The starting design is an antibody variable fragment, made of a heavy and a light domain, that sits against a bacterial plasmid stabilization protein. The structures and binding effects described here all come from computation, and none has been measured in a laboratory.

Target: MYKVVLTKQAENFFNLVMKSQPQMGLRISKVIDLLSEEPQCGVPLHGELKGLYKYRVGTYRIIYQISHSKLIITVIDK

Starting design: VH: EVQLVESGGGLVQPGGSLRLSCAASGFTITDYDIHWVRQAPGKGLEWVAYIDADDGTTSYADSVKGRFTISADTSKNTAYLQMNSLRAEDTAVYYCARGSEDDPNTLEYWGQGTLVTVSS VL: DIQMTQSPSSLSASVGDRVTITCRASQSVRDYLAWYQQKPGKAPKLLIYSASSLASGVPSRFSGSRSGTDFTLTISSLQPEDFATYYCQQTLYLPTTFGQGTKVEIK

Modelled complex:
């Protein structure tokens, strides 16, 4: 199980989603929990984003990386 | 009403090429992952590829990597499967399918399929 | 890649029978398991998602369950329209993979 770390940008956006669309915020949170245990289930990115992964949640995307024992949530975006 | 309509199937010789289309209606293809799944005659289902039409992300089964290319034209709300270097084992009905809201790999809606036959 | 092994490959049953189909994943897929029904000449139709959730419009005689890496599709009272081939699919990892199918036939 990886330790979850959100960047400031990801945390701010997640907090906005939780306020404006709480059901979507809960779905995103559930996926973050999944990724902390199964980080390889996302799609690896290429090119300038090589080393990052993506997972779609509805119309949102979670962009993350795996660094040692941490799951670093870099962006949560529509 | 969500609808997916495949077209472009037909008879082709080994080593040939074919392009399949998946015309979507009732949703915008940038909002959901589009998958191709094939079924050889009398056989089971095999996932082929997917595309996220919003950012262009794709993934392919090993059996088709380097030979098949999935793409999308968002102005036509249509996904495509370009199939090159076709082999007899590529003979199948090809379905396009849409991922679900809750799980991008759960295939909630399917087209009717289009038959591709690769034969001498 | 995750292999999905269905059993049985086929079965014969009568209308009204309780039918059970199993699917085993070669490693944990959590609850990321879907079931599909396919009739000849038709596309597959989603029945169950997330191992046990009924898709929209699917009759309540269909149910799904999980025990570890073993998954079960149950039809509590088989109807004439249920004679079809059934597939499981793990949806956690790419490549997403299907079981080989179970054909349910008239006895």
């Amino acid at each position: 199980m990886y330790k979850v770390v959100l960047t400031k940008q990801a945390e701010n956006f997640f907090n906005l989603v939780m306020k404006s669309q709480p059901q979507m915020g809960l779905r995103i949170s559930k996926v973050i929990d999944l990724l902390s245990e199964e980080p390889q289930c996302g799609v690896p990115l290429h090119g300038e984003l090589k080393g990052l992964y993506k997972y779609r949640v509805g119309t949102y995307r979670i962009i993350y990386q795996i660094s040692h024992s941490k799951l670093i949530i870099t962006v949560i975006d529509k | 009403e969500v609808q997916l309509v495949e077209s472009g199937g037909g008879l082709v010789q080994p080593g040939g090429s074919l392009r399949l289309s998946c015309a979507a209606s009732g949703f915008t293809i940038t909002d959901y992952d589009i998958h191709w799944v094939r079924q050889a005659p009398g056989k089971g289902l095999e996932w082929v590829a997917y595309i996220d039409a919003d950012d262009g992300t794709t993934s392919y089964a090993d059996s088709v990597k380097g030979r098949f290319t999935i793409s999308a034209d968002t102005s036509k709300n249509t996904a495509y499967l370009q199939m090159n270097s076709l082999r007899a084992e590529d003979t199948a009905v090809y379905y396009c399918a849409r991922g679900s809201e809750d799980d991008p790999n759960t295939l909630e809606y399917w087209g009717q399929g289009t038959l591709v036959t690769v034969s001498s | 890649d995750i292999q999905m092994t269905q059993s049985p490959s086929s079965l014969s049953a009568s209308v009204g029978d309780r039918v059970t189909i199993t699917c085993r994943a070669s490693q944990s897929v959590r609850d990321y398991l879907a079931w599909y029904q396919q009739k000849p000449g038709k596309a597959p139709k989603l029945l169950i998602y997330s191992a046990s959730s009924l898709a929209s419009g699917v009759p309540s005689r269909f149910s799904g369950s999980r025990s570890g890496t073993d998954f079960t599709l149950t039809i509590s009272s088989l109807q004439p329209e249920d004679f079809a081939t059934y597939y499981c699919q793990q949806t956690l990892y790419l490549p997403t993979t299907f079981g080989q199918g179970t054909k349910v036939e008239i006895k």

Numbering runs sequentially along each chain, not by an antibody scheme. Binder residues are marked heavy or light, and all others belong to the target.

Heavy Asp33 in CDR-H1 and heavy Asp52, Asp54 and Asp55 in CDR-H2 form salt bridges with a basic patch on the target's strands, made of Lys54, Arg56 and Arg61. In CDR-H3, heavy Glu101 and Asp102 pair with the helical Arg27. The light chain covers Leu34, Glu37, Glu38, Gln40 and Cys41. This is the initial working design, and each trial is compared with the working design as it then stands.

Trial 1 combines heavy D52L with light L92I and is expected to reduce affinity sharply. Heavy Asp52 bridges all three residues of the basic patch, which leucine cannot do, while light Leu92 in CDR-L3 rests on Leu34 and Cys41. The variant has no reliable pose. The lost charge is a plausible cause, but the two changes cannot be separated.

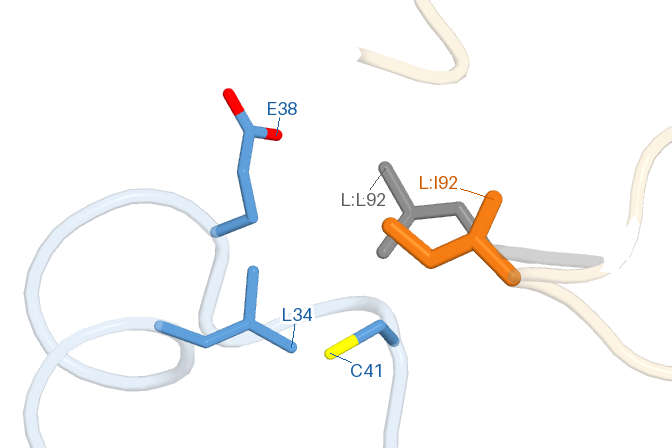
Light L92I near target Leu34, Glu38 and Cys41, with the old side chain gray, the new one orange and the target's residues blue. The close-ups each come from a single predicted structure, whose polar contacts are dashed; the discussion ignores those that don't recur across predictions.

In trial 2, light L92M alone gives a poorer predicted binder. Methionine still touches Cys41 but lies against Glu38 instead of Leu34, suggesting that leucine's shape better suits this small hydrophobic surface.

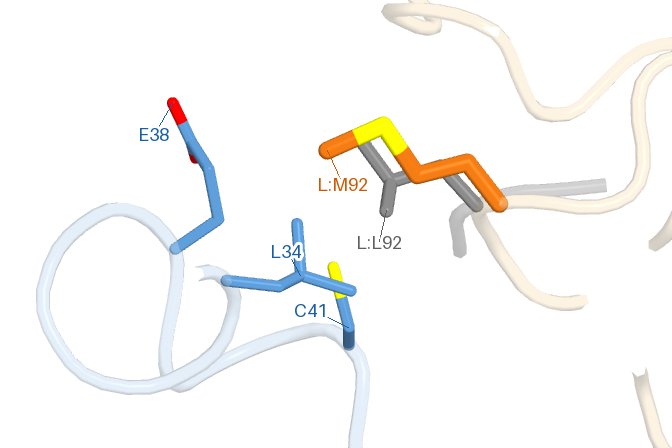
Light L92M with target Leu34, Glu38 and Cys41.

Trial 3, heavy D31F with heavy D52G, is computed to be unfavorable. Heavy Phe31 in CDR-H1 keeps the backbone hydrogen bond to Arg56 and the packing on Thr59, and also reaches Lys78. Glycine gives up the salt bridges of heavy Asp52. Heavy Asp54 picks up Lys54 and Arg56, which may partly compensate.

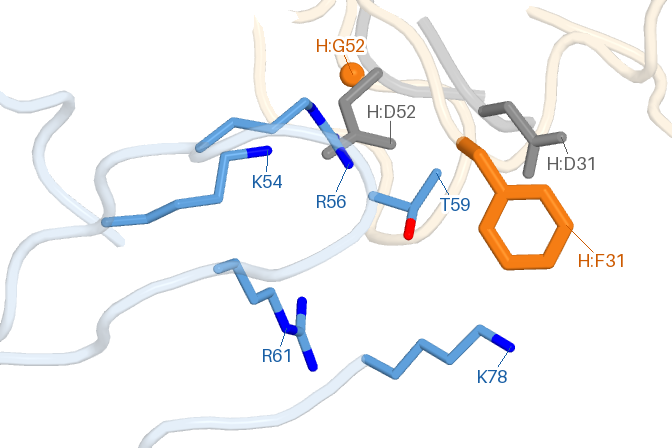
Heavy D31F and D52G with target Lys54, Arg56, Thr59, Arg61 and Lys78.

Trial 4 pairs light Y32D with light Y93I, producing a much poorer predicted binder. Light Tyr32 in CDR-L1 covers Leu34, and light Tyr93 in CDR-L3 hydrogen-bonds to Glu38 while lying against Gln40 and Cys41. No dependable pose emerges without them. Removing both rings and adding an acid near the target's glutamates could each contribute.

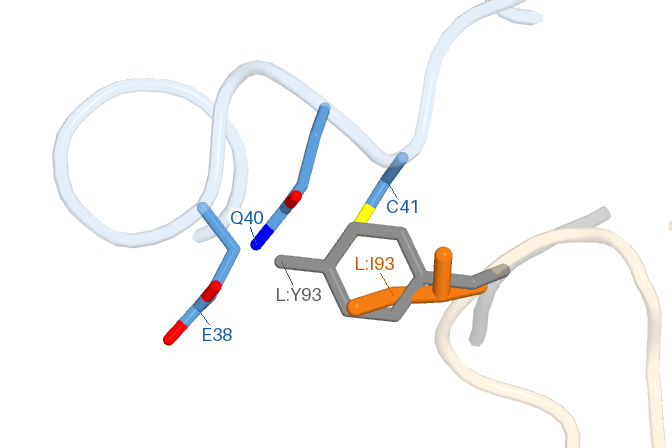
Light Y93I with target Glu38, Gln40 and Cys41.

Heavy D33P and heavy E101Q, in trial 5, are together expected to enhance affinity. Proline replaces a salt bridge to Arg56 with packing. Glutamine trades the salt bridge to Arg27 for a neutral hydrogen bond and packing, and keeps the backbone bond to Gly58. Nearby, heavy Thr30 gains a backbone hydrogen bond to Arg56 and heavy Tyr32 meets Thr59, although heavy Asp52 loses Arg61. A closer fit may outweigh the lost charge pairs. Both changes enter the working design, with neither credited separately.

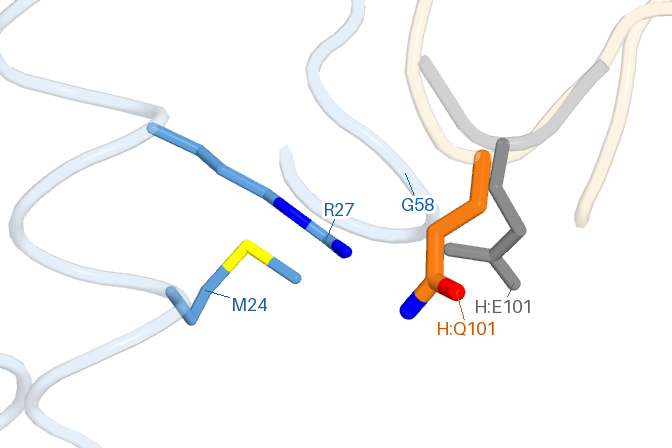
Heavy E101Q with target Met24, Arg27 and Gly58.

Trial 6 introduces light Y93R, which is computed to be unfavorable. Arginine forms a salt bridge with Glu38 and a hydrogen bond with Gln40, and retains the tyrosine's packing on Gln40 and Cys41. However, heavy-chain contacts with Thr59, Arg56 and Arg61 disappear, so the local gain may come at the expense of the overall fit.

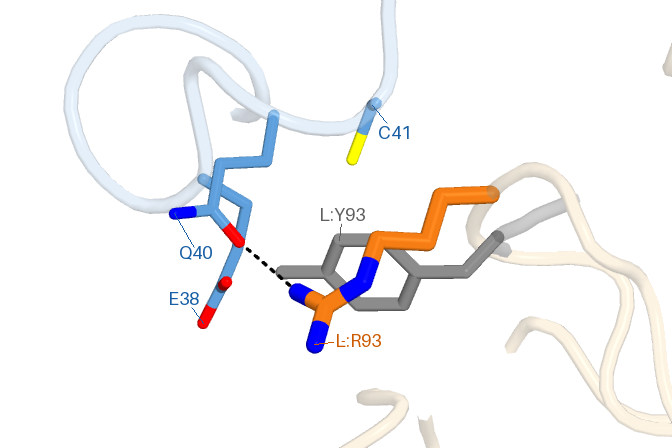
Light Y93R with target Glu38, Gln40 and Cys41.

With heavy P33H and heavy D54N, trial 7 yields a poorer predicted binder. Histidine leans on Arg56 as proline does, but neutral asparagine loses the salt bridge to Arg61 and only grazes Arg56 and Lys78. Neighboring residues lose some packing too. Weaker attraction to the basic patch is one possible explanation.

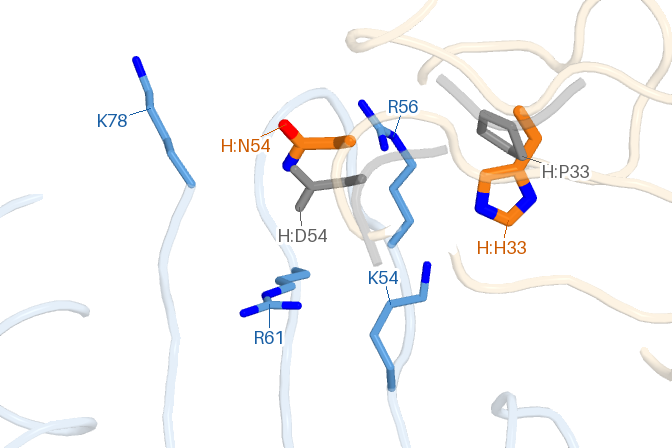
Heavy P33H and D54N with target Lys54, Arg56, Arg61 and Lys78.

Trial 8, heavy Q101I with light L92Y, is expected to reduce affinity greatly. Isoleucine keeps the backbone bond to Gly58 and nestles against Met24 and Arg27, but loses glutamine's hydrogen bond to Arg27. Tyrosine touches the same residues as light Leu92, while light Arg30 loses its packing on Glu38. These modest differences do not fully explain so large an effect.

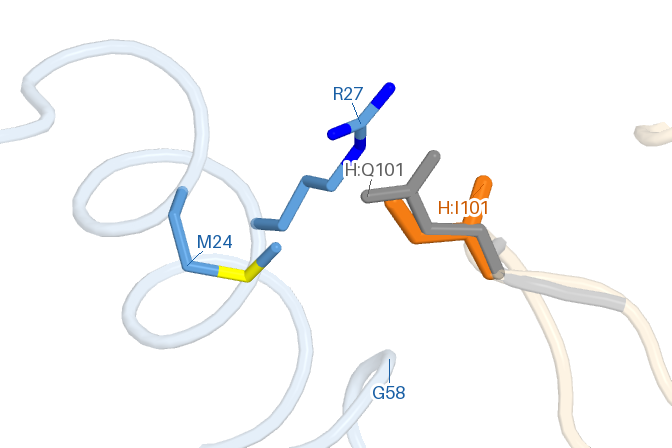
Heavy Q101I with target Met24, Arg27 and Gly58.

In trial 9, heavy D52P and heavy D103N are computed to be strongly unfavorable. Heavy Asp52 bridges Lys54 and Arg56 in the working design, whereas heavy Asp103 in CDR-H3 only brushes Tyr55. The variant cannot be placed reliably. Proline is the likelier cause, since it removes a contacting charge and constrains the loop's backbone.

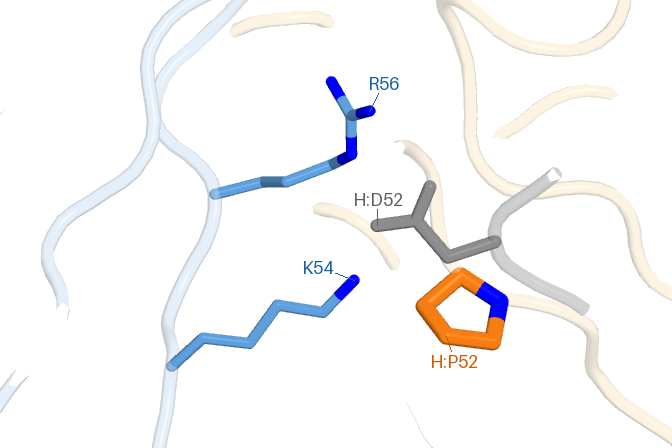
Heavy D52P near target Lys54 and Arg56, with the variant laid onto the working design's pose.

Trial 10 makes the single change heavy D52Y and gives a far poorer predicted binder. A bulky neutral ring replaces the carboxylate that pairs with Lys54 and Arg56, and no convincing pose remains. Here the loss can be assigned to this position alone.

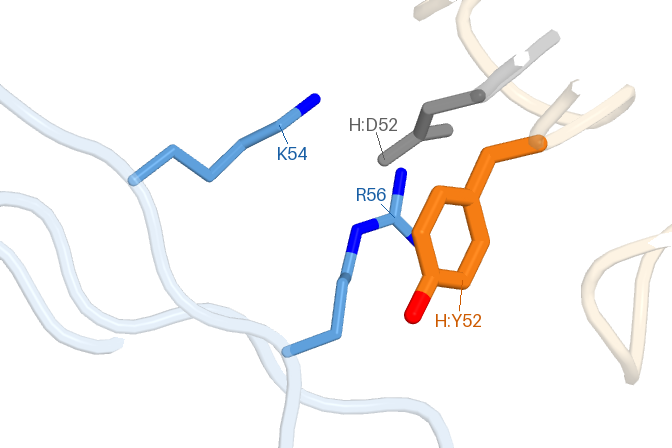
Heavy D52Y with target Lys54 and Arg56.

Heavy D31Y, in trial 11, is expected to reduce affinity markedly. The backbone hydrogen bond to Arg56 survives, but the contact with Thr59 goes, as does packing of heavy Asp55 on Lys54 and heavy Gln101 on Arg27. The contacts do not explain why this costs more than trial 3, which puts phenylalanine here in a different background.

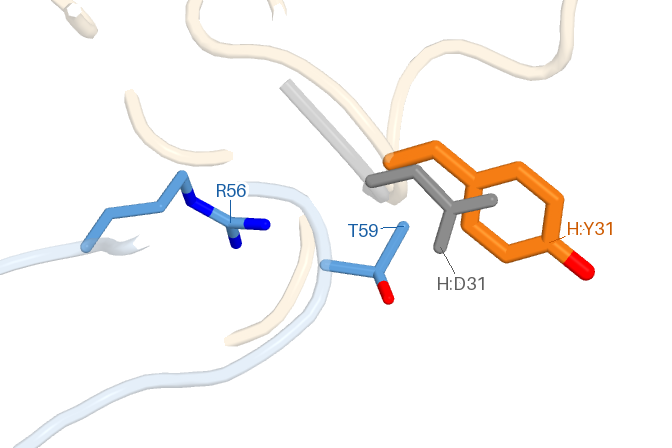
Heavy D31Y with target Arg56 and Thr59.

Trial 12 joins heavy D54Q to heavy D55V and is computed to be highly unfavorable. The two aspartates' salt bridges to Lys54 and Arg61 vanish, and the binder adopts a different pose. Glutamine now hydrogen-bonds to Arg27 and the backbone of Arg56, while valine meets the target's Lys30 and Val31. The acidic pair probably helps hold CDR-H2 over the basic patch.

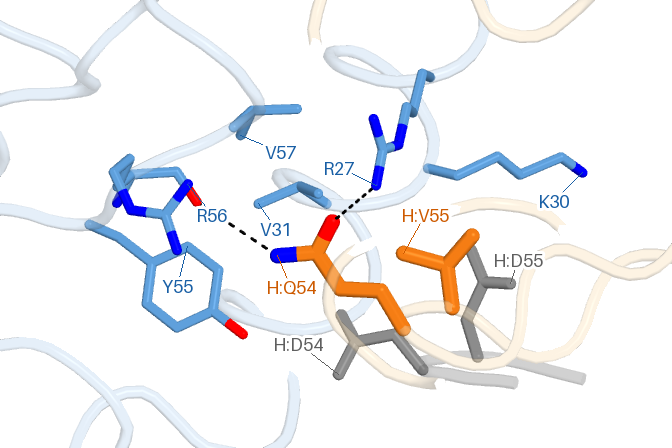
Heavy D54Q and D55V with target Arg27, Lys30, Val31, Tyr55, Arg56 and Val57, with the working design laid onto the variant's pose.

In trial 13, light R30K makes a better predicted binder. This CDR-L1 position keeps its salt bridge to Glu37 and its contact with Glu38, while its other packing shifts from Leu34 to Glu37. The slimmer lysine may fit the acidic site more easily, though the contacts differ little. The change joins the working design.

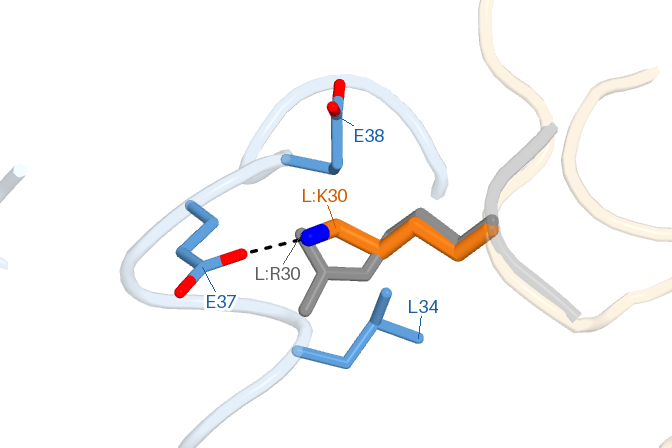
Light R30K with target Leu34, Glu37 and Glu38.

Trial 14 changes CDR-H3 with heavy D102Q and heavy P104W, and is expected to reduce affinity. Glutamine loses the salt bridge to Arg27, and tryptophan keeps only Arg56 of proline's contacts with Tyr55 and Arg56. Heavy Asp54 and Asp55 gain bridges to Arg56, but heavy Thr30 and Asp31 lose their backbone bonds to it. The large ring may be displacing CDR-H1.

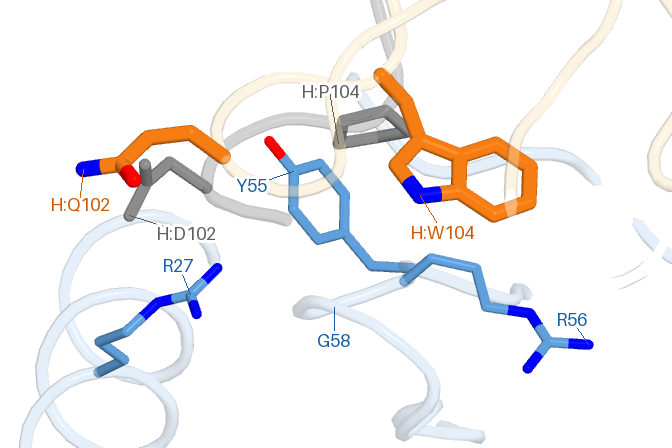
Heavy D102Q and P104W with target Arg27, Tyr55, Arg56 and Gly58.

Heavy D55L with heavy D103I, in trial 15, gives a much poorer predicted binder. Leucine cannot replace the salt bridges to Lys54 and Arg61, and no trustworthy pose is found. Heavy Asp103 has little target contact to lose, so heavy position 55 is the stronger suspect, although an effect on the shape of CDR-H3 is possible.

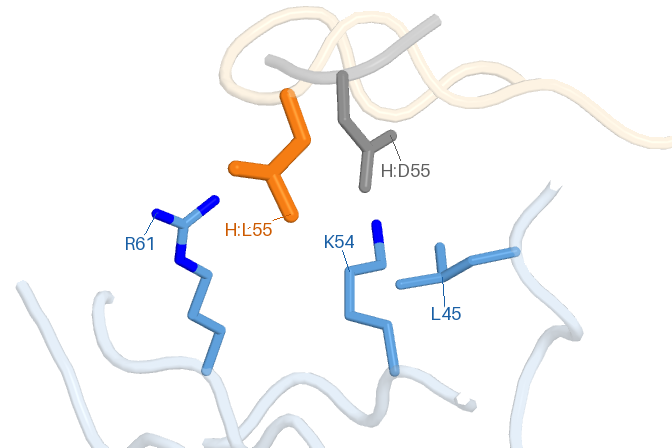
Heavy D55L with target Leu45, Lys54 and Arg61.

Trial 16, heavy D52F alone, is computed to be strongly unfavorable. The bridges to Lys54 and Arg56 again become impossible, and the pose is unresolved. Every replacement tried here removes the charge, and only glycine retains a pose, suggesting that both charge and small size matter.

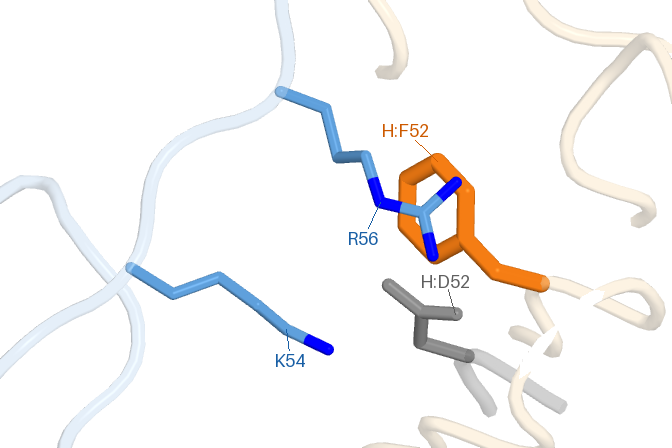
Heavy D52F with target Lys54 and Arg56.

Trial 17 combines heavy P33D with heavy N105R and is expected to enhance affinity. The restored aspartate both packs against Arg56 and forms a salt bridge with it. In CDR-H3, where asparagine has no lasting target contact, the longer arginine reaches the backbone of Cys41 and hydrogen-bonds to it. Heavy Asp52 also regains Arg61, while some packing on Lys54 and Arg27 is lost. Either change could supply the benefit, and both are kept.

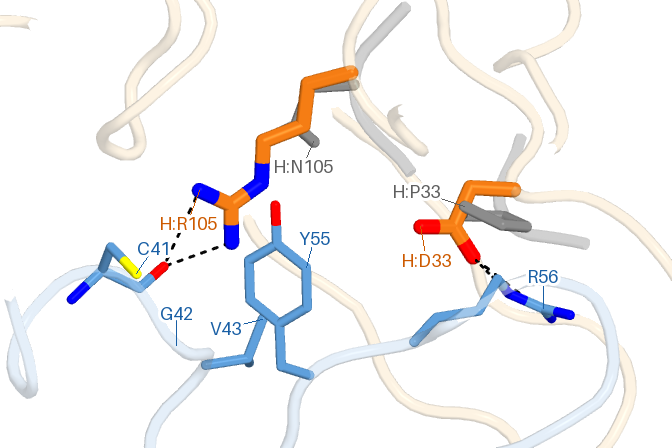
Heavy P33D and N105R with target Cys41, Gly42, Val43, Tyr55 and Arg56.

The best design overall is that of trial 17, which differs from the start by heavy E101Q, heavy N105R and light R30K. It is a far better predicted binder than the starting design, and its interface is modelled with confidence.

Final design: VH: EVQLVESGGGLVQPGGSLRLSCAASGFTITDYDIHWVRQAPGKGLEWVAYIDADDGTTSYADSVKGRFTISADTSKNTAYLQMNSLRAEDTAVYYCARGSQDDPRTLEYWGQGTLVTVSS VL: DIQMTQSPSSLSASVGDRVTITCRASQSVKDYLAWYQQKPGKAPKLLIYSASSLASGVPSRFSGSRSGTDFTLTISSLQPEDFATYYCQQTLYLPTTFGQGTKVEIK

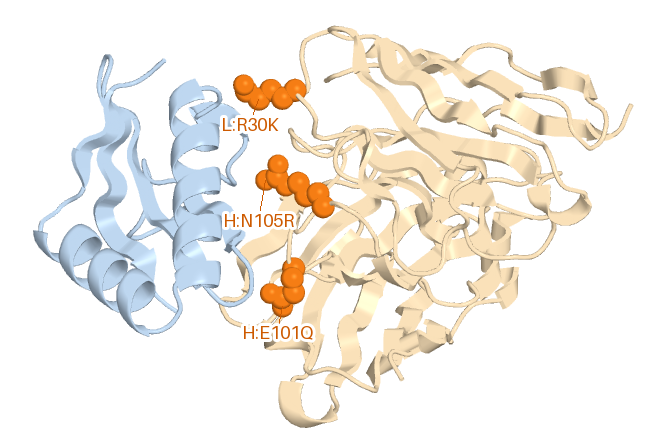
The whole final complex, with the target pale blue, the binder pale orange and side chains that differ from the start as orange spheres.

Against this target, the predictions favor a cluster of short acidic side chains facing Lys54, Arg56 and Arg61. Heavy Asp52 has the clearest support, with heavy Asp54 and Asp55 supported by paired changes. Heavy position 33 accommodates aspartate or proline, and heavy Asp31 is preferred to an aromatic ring. In CDR-H3, the favored combination is heavy Gln101 and Asp102 at Arg27, compact heavy Pro104 on Tyr55, and heavy Arg105 reaching the Cys41 backbone, though none is tested alone. Over the surface from Leu34 to Cys41, the predictions favor light Lys30 for its positive charge and light Tyr32, Leu92 and Tyr93 for packing. They argue against neutral or bulky replacements in the acidic CDR-H2 cluster, and against giving up the light chain's packing residues, even for a new salt bridge.